The target is a DUF1033 family protein from Lactobacillales.

Target sequence: MFKVIETAGHDEPWWFFEDWEKMIVSTEEFDEIEEALCAYQALYQNFEDNYPEKREKGSCCVAFWNTVETDYCVPCECDLQIFHGIMIVDKKNQLVDLKGEERG

Starting binder sequence: QPVSEEDLLRVKEILAAQRKILAFKWSEEGGRPSVHFKVKKNGRLEKRAFDSDELDEALAFLKALIAQ

The two are predicted to dock like this:
């Protein structure tokens, strides 16, 4: 079982700080990795079309952002960048790593 | 003596009182610890990740923030 998770918040999805689940915008579950990859790629393309900045973490995790989309954080006394994340995780919320397992 | 989660938590609590740390995550994957944290340094946010063989460096980094 695999999950495709979309996040929006103050951190890229791969940090997994406490309360990271509060950033979850959507979760979709799949029985097969190929189905999850298809959903991931569709979200990836949509964000890539609309957001100028991205950073990837492995094969199944990415953050997109626009530098003008920020929040002011009073306790931090600074602006925080808003990140839109997409990732594939297993049922234990651990990132899926396809490196070395590709059947291309 | 390997650096432990408790060693890092002591320094983290000091930094929290100084409003210099915003997030902290200790993880163990396959028995291998790692730590992520988000700190405020010179008015800017900095996110850092340290693997199991870098925990001494993580502790040193956090201790240096106390001295600022």
């Amino acid at each position: 079982m695999f999950k495709v998770i979309e996040t929006a918040g103050h951190d890229e999805p791969w940090w997994f700080f406490e309360d990271w689940e509060k950033m979850i915008v959507s979760t979709e579950e799949f029985d097969e990795i190929e189905e999850a990859l298809c959903a991931y790629q569709a979200l990836y393309q949509n964000f890539e079309d609309n957001y100028p900045e991205k950073r990837e973490k492995g094969s199944c995790c990415v953050a997109f952002w626009n530098t003008v989309e920020t929040d002011y954080c009073v306790p931090c006394e600074c602006d925080l960048q808003i990140f839109h994340g997409i990732m594939i995780v297993d049922k234990k919320n651990q990132l899926v790593d396809l490196k070395g397992e590709e059947r291309g | 003596q390997p650096v432990s989660e408790e060693d890092l938590l002591r320094v983290k609590e000091i930094l929290a009182a100084q409003r210099k740390i915003l997030a902290f995550k200790w993880s163990e994957e396959g028995g291998r610890p790692s730590v992520h944290f988000k700190v405020k340094k010179n008015g800017r946010l900095e996110k850092r990740a340290f693997d199991s063989d870098e925990l001494d460096e993580a502790l040193a980094f956090l201790k240096a923030l106390i001295a600022q």

All structures and outcomes here are computed predictions, not measurements.

## Candidate 1

In the binder's first strand, L22 grazes target C76 and K25 rests on target F17. Is L22→F + K25→Q harmful or helpful?

Helpful, by prediction, and this becomes the current lead. F22 lies against target P75 and C76, while Q25 keeps the F17 contact and hydrogen-bonds to the target backbone at F16 and E18. Binder L45 gains target C76, and binder K47 gains target F17 and a bond to the H10 backbone, though binder H36 loses its bond to target W15. Either change could account for the gain.

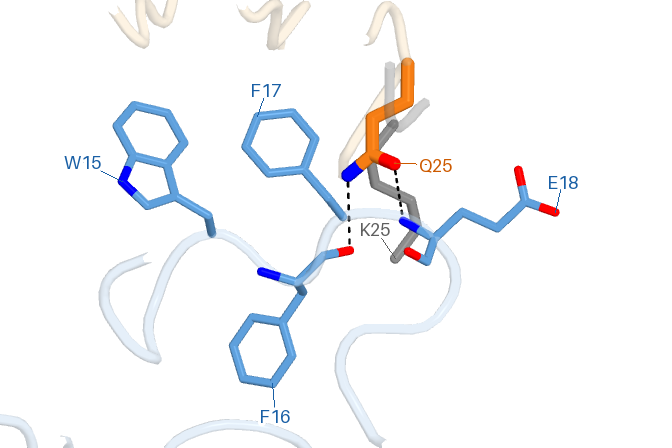
K25→Q beside target W15, F16, F17 and E18, with the old side chain gray, the new one orange and target residues blue. In every panel, a dashed line is a polar contact in that particular model; the text follows the consensus of the predictions, so the two can differ.

## Candidate 2

Binder Q25 bonds to the backbone of target F16 and E18. After Q25→L, does the binder bind more or less avidly?

Far less avidly, the prediction says, with no reliable placement on the target. Leucine's side chain cannot form hydrogen bonds and probably sits poorly against polar backbone groups.

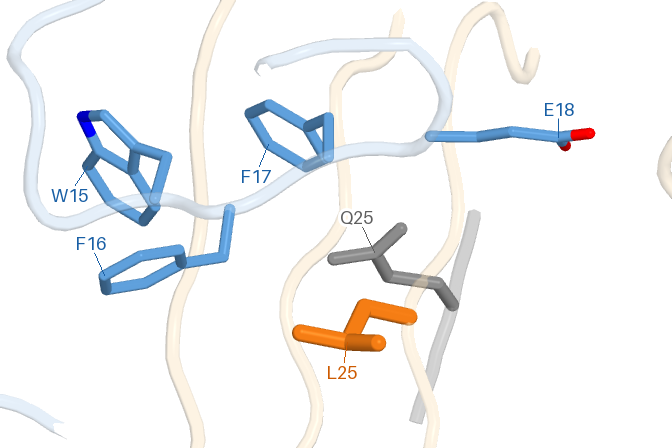
Q25→L beside target W15, F16, F17 and E18.

## Candidate 3

L45, in the binder's third strand, nestles against target C76 and L80. Which word describes the predicted binding consequence of L45→Y?

Decline, and a large one. No convincing complex emerges. A rigid ring with a polar tip may not fit the hydrophobic patch that accommodates leucine.

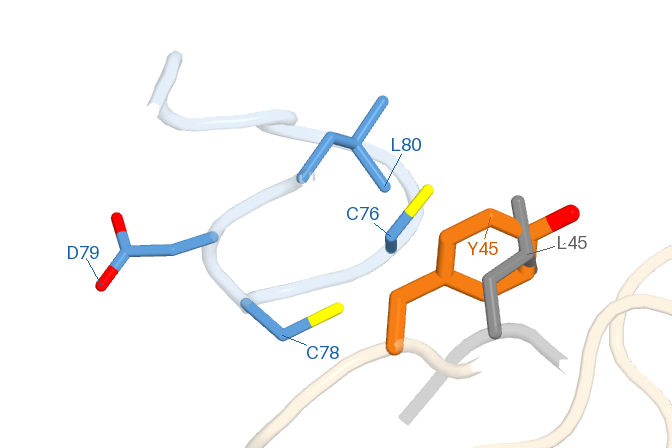
L45→Y near target C76, C78, D79 and L80.

## Candidate 4

Binder H36, in the second strand, touches target W15 and F17, and binder A49, in the third, also meets W15. Does H36→F + A49→Y harm or help?

It greatly harms predicted binding, leaving the binder's position uncertain. The two new rings may crowd W15, but their effects cannot be separated.

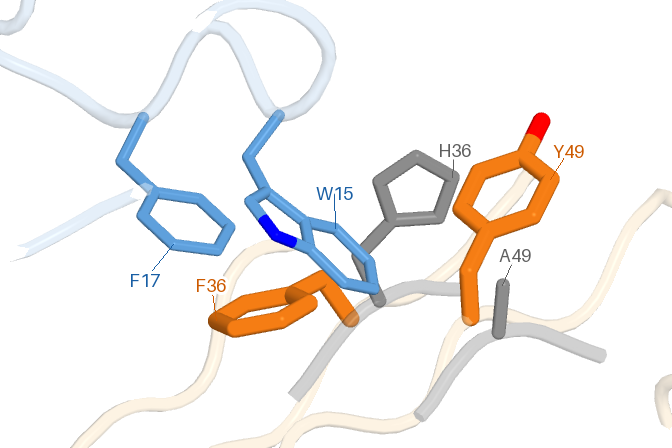
H36→F + A49→Y with target W15 and F17.

## Candidate 5

Binder K38 forms a salt bridge with target D11 and touches F17. Binder K47 pairs with target D11 and E12, bonds to the H10 backbone and lies against W15 and F17. After K38→V + K47→W, is binding stronger or weaker?

Much weaker, as modelled, with no dependable bound arrangement. Removing both positive charges probably leaves the target's acidic pair without partners.

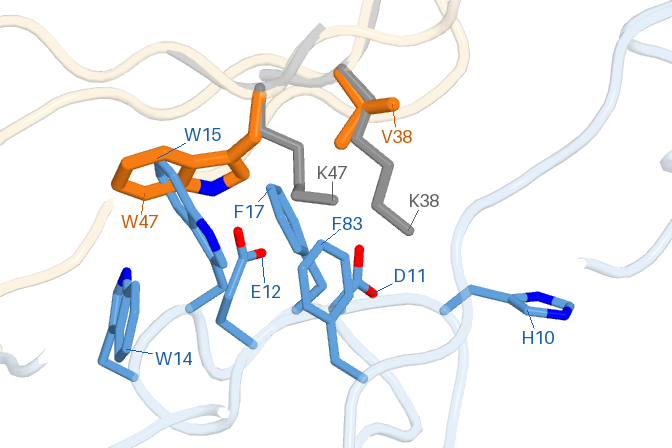
K38→V + K47→W overlaid on the earlier design's pose, near target H10, D11, E12, W15 and F17.

## Candidate 6

G43, in a binder loop, only brushes target C78. What is predicted for binding after G43→E?

Decline, and steep enough that the complex is unresolved. So slight a contact does not explain this. The turn may need glycine's flexibility, or nearby target E77 may repel the new charge.

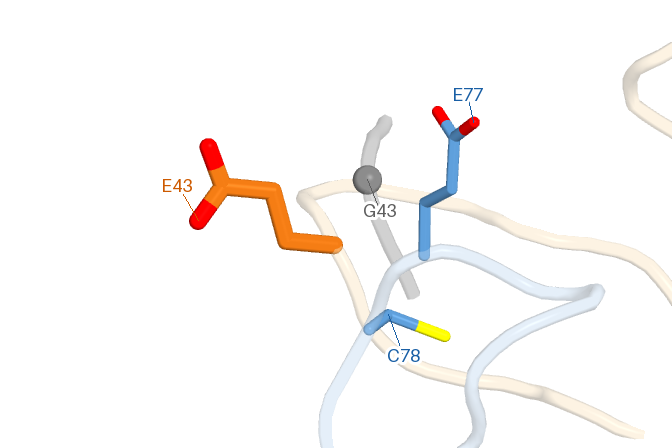
G43→E overlaid on the earlier design's pose, beside target E77 and C78.

## Candidate 7

Binder K40, in the second strand, bonds to the backbone of target C76, while binder K47 engages the target loop carrying D11 and E12. Is K40→I + K47→N harmful or helpful?

Very harmful, by prediction, and no trustworthy docking remains. Isoleucine has no side-chain hydrogen-bond donor and asparagine has no charge, so two separate attachments may weaken together.

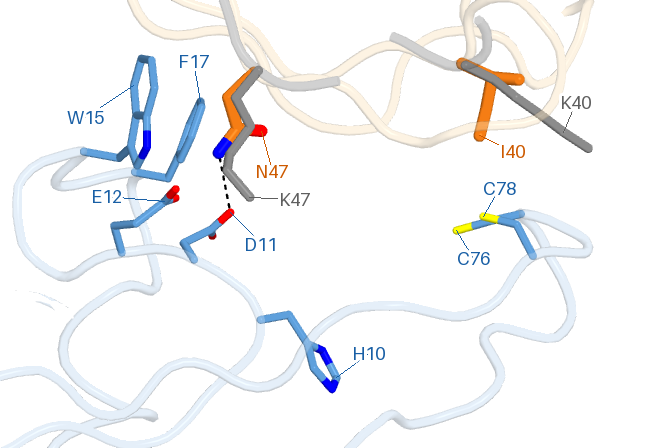
K40→I + K47→N with target H10, D11, E12, W15, F17 and C76.

## Candidate 8

Binder Q25 touches target F17 and bonds to the backbone on either side. After Q25→A, does the binder hold more or less tightly?

Less tightly, the model suggests. A25 still touches F17 but loses those bonds. Binder H36 regains its bond to target W15, while binder K47 loses its bond to target H10. Alanine costs less than leucine, perhaps because it puts no greasy bulk against the polar backbone.

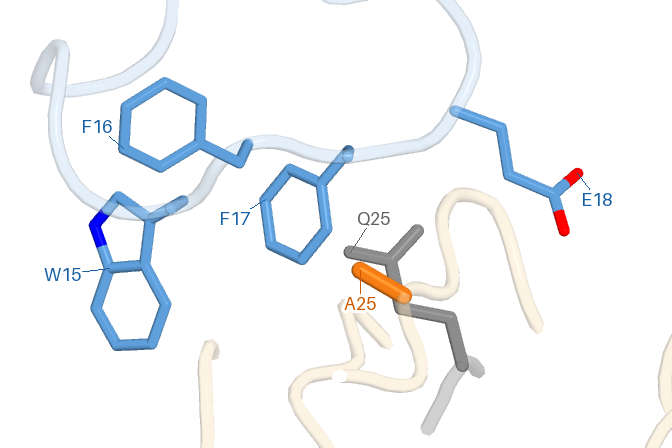
Q25→A beside target W15, F16, F17 and E18.

## Candidate 9

Binder K40 reaches the backbone of target C76. What verdict sums up the expected effect of K40→N?

Decline. The drop is large, and the binder cannot be placed with any certainty. Asparagine can donate hydrogen bonds, so lysine's length or charge probably matters too.

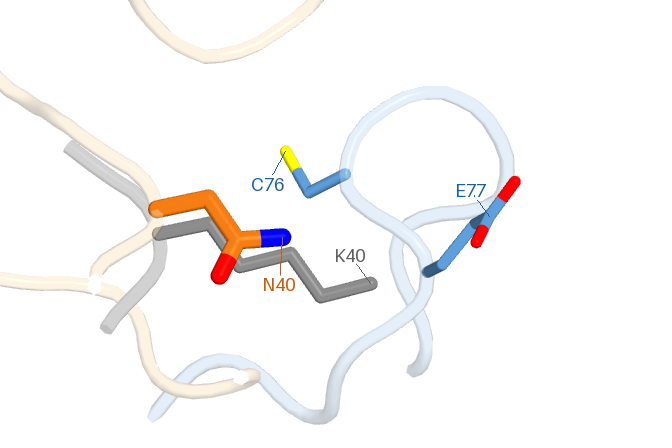
K40→N beside target C76 and E77.

## Candidate 10

R48, in the binder's third strand, has only glancing contact with target W15. Does R48→M hurt or help?

It helps predicted binding, and M48 joins F22 and Q25 in the current lead. Methionine also hardly meets W15, but binder H36 recovers its bond to that residue's backbone. Direct contact does not explain the gain; the change may subtly adjust the binder's sheet.

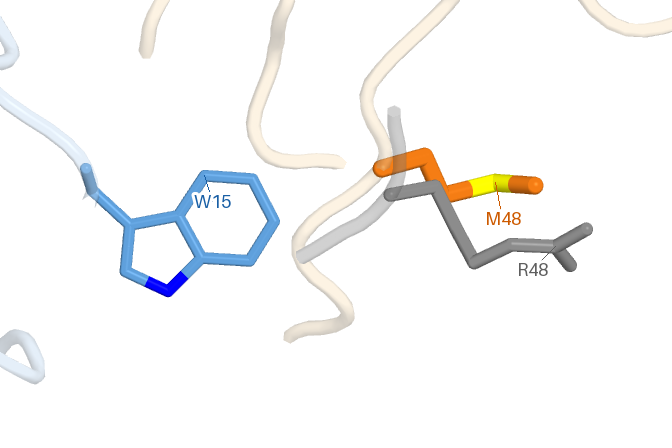
R48→M near target W15.

## Candidate 11

F37, in the binder's second strand, scarcely reaches target F17. After F37→N, is binding more or less avid?

Far less avid, as computed, with no credible complex. Side chains alternate faces along a strand, and both neighbours face the target, so F37 probably supports the binder's core, where a small polar residue would serve poorly.

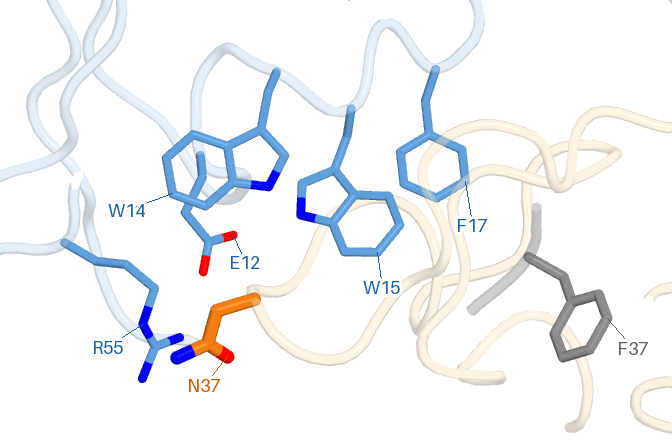
F37→N overlaid on the earlier design's pose, with target E12, W14, W15, F17 and R55.

## Candidate 12

Binder H36 bonds to the backbone of target W15 and touches W15 and F17, while binder M48 skims W15. Which word captures the predicted result of H36→M + M48→R?

Decline, a severe one that leaves the interface undefined. The pair undoes a favorable change at 48 and removes a polar side chain at 36, and both probably contribute.

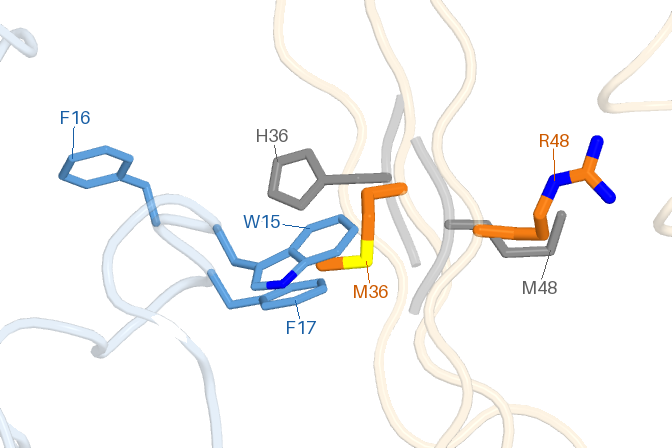
H36→M + M48→R overlaid on the earlier design's pose, beside target W15, F16 and F17.

## Candidate 13

K38, in the binder's second strand, pairs with target D11 and leans on F17. Is K38→N harmful or helpful?

Very harmful, according to the model, which finds no settled binding position. Short, neutral asparagine cannot keep the salt bridge, and binder K47 apparently cannot compensate.

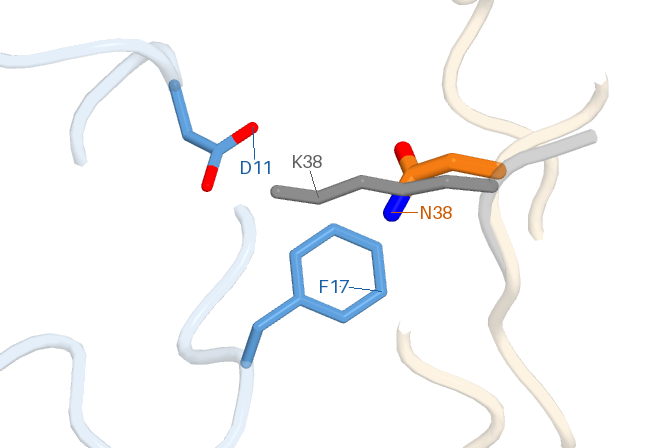
K38→N overlaid on the earlier design's pose, with target D11 and F17.

## Candidate 14

Binder L45 contacts target C76 and L80, and binder K47 contacts target H10, D11, E12, W15 and F17. Does L45→F + K47→G tighten or loosen binding?

It is predicted to loosen it greatly, and the bound geometry is unreliable. Glycine removes a well-connected side chain and may destabilize the strand, while phenylalanine may crowd its patch. Either could be responsible.

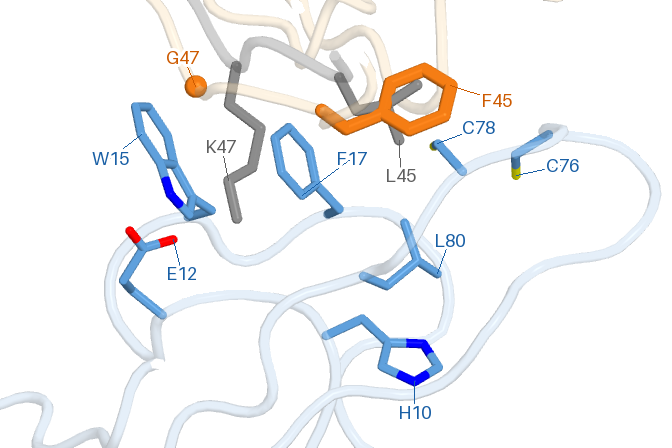
L45→F + K47→G with target H10, E12, W15, F17, C76 and L80.

## Candidate 15

Binder F37 makes only marginal contact with target F17. What is the computed consequence of F37→Y?

Decline, again large and without a well-defined complex. Tyrosine adds just a hydroxyl. Together with the asparagine result, this suggests a buried position that tolerates polarity poorly.

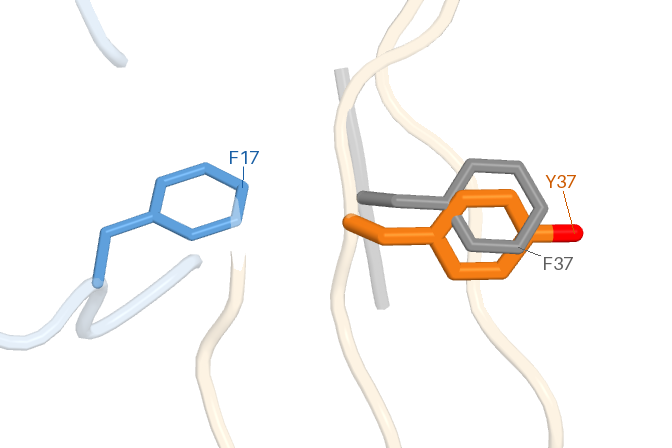
F37→Y near target F17.

## Candidate 16

Binder H36 sits against target W15 and F17 and bonds to the W15 backbone. Does H36→K harm or help?

It helps, by prediction, and K36 enters the current lead. Lysine gives up the packing against W15, keeps F17, and bonds to the backbone of both W15 and F16. Its flexible chain probably brings the amino group within reach of both carbonyls.

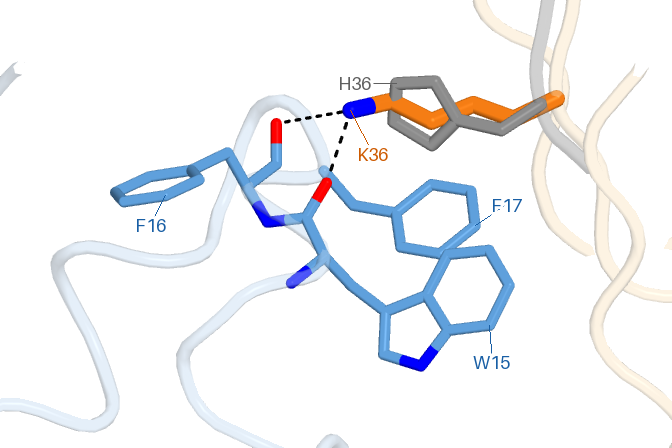
H36→K beside target W15, F16 and F17.

## Candidate 17

A23, in the binder's first strand, rests against target F17. After A23→V, does the binder bind more or less avidly?

Apparently neither; predicted binding is about the same, and the current lead keeps alanine. Valine also touches F17, so its extra bulk seems tolerated without finding a new partner.

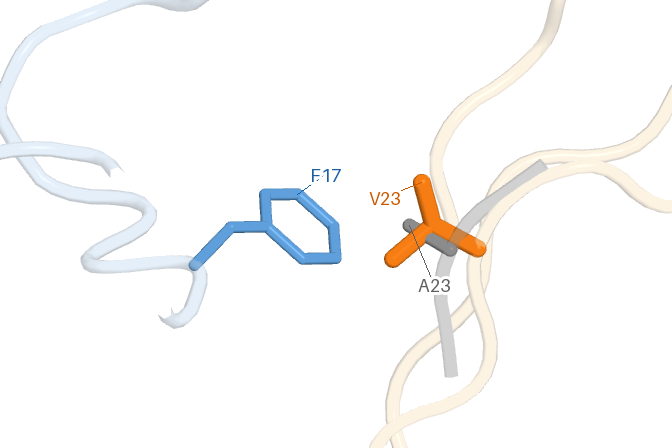
A23→V beside target F17.

## Candidate 18

Binder Q25 now lies against target F17 and E18 and bonds to the F16 and E18 backbone. Which word fits the modelled effect of Q25→R?

Decline. Arginine keeps only the bond to F16. Glutamine's amide can both donate and accept hydrogen bonds, whereas the longer arginine side chain only donates, which may explain the poorer match.

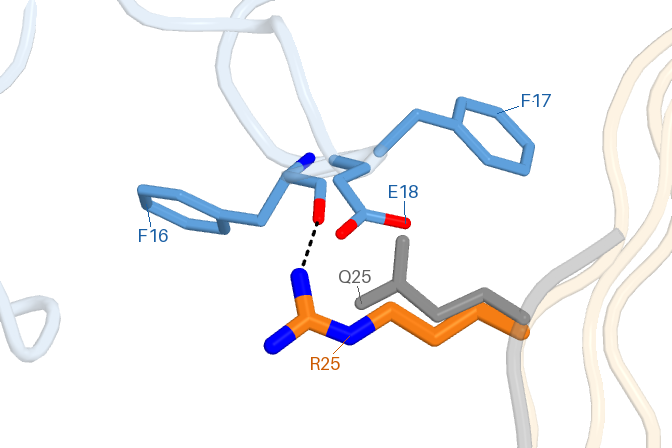
Q25→R beside target F16, F17 and E18.

## Candidate 19

Binder F22 covers target P75 and C76, and binder K36 bonds to the backbone of target W15 and F16. Is F22→L + K36→M harmful or helpful?

Very harmful, the prediction says. L22 reaches only C76, M36 touches target W15 and F17 without hydrogen bonding, and binder L45 loses C76. Reduced packing and lost backbone bonds may both contribute.

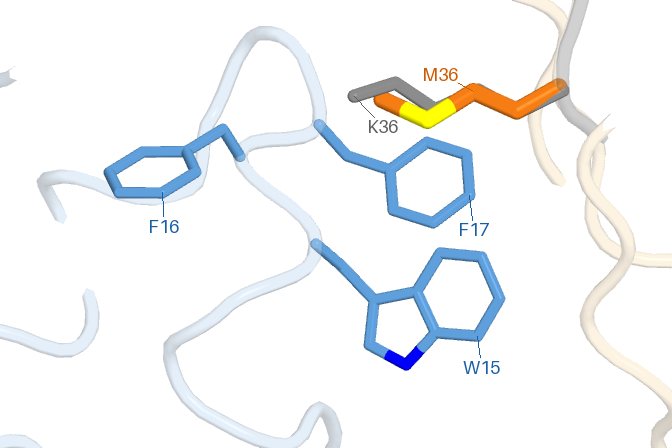
K36→M beside target W15, F16 and F17.

## What the predictions favor

The best design is candidate 16, carrying L22→F + K25→Q + H36→K + R48→M. Its interface is modelled with confidence, and it is predicted to bind far better than the starting design.

Final binder sequence: QPVSEEDLLRVKEILAAQRKIFAFQWSEEGGRPSVKFKVKKNGRLEKMAFDSDELDEALAFLKALIAQ

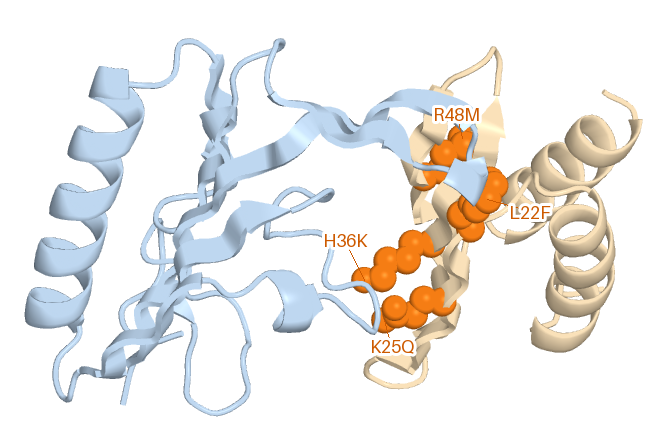
The final complex, with the target pale blue, the binder pale orange and side chains that differ from the start as orange spheres.

The predictions favor a binder sheet that surrounds target F17 and hydrogen-bonds to the nearby loop backbone, using glutamine at binder position 25 and lysine at 36. They also favor long, positive side chains, with binder K38 and K47 facing the target's acidic D11 and E12. Binder K40 bonds to the backbone of target C76 and, in the final design, pairs with E77.

Hydrophobic contacts appear to depend on size. Binder F22 and L45 cover target P75, C76 and L80, although F22 is never tested alone. Alanine suffices at binder positions 23 and 49, with valine tolerated at 23. Binder F37, G43 and M48 are favored despite little target contact, possibly because they shape the fold.

The predictions argue against removing the interface lysines, replacing Q25, placing aromatic rings at 45 or at 36 and 49 together, adding polarity at 37, and putting glutamate at 43.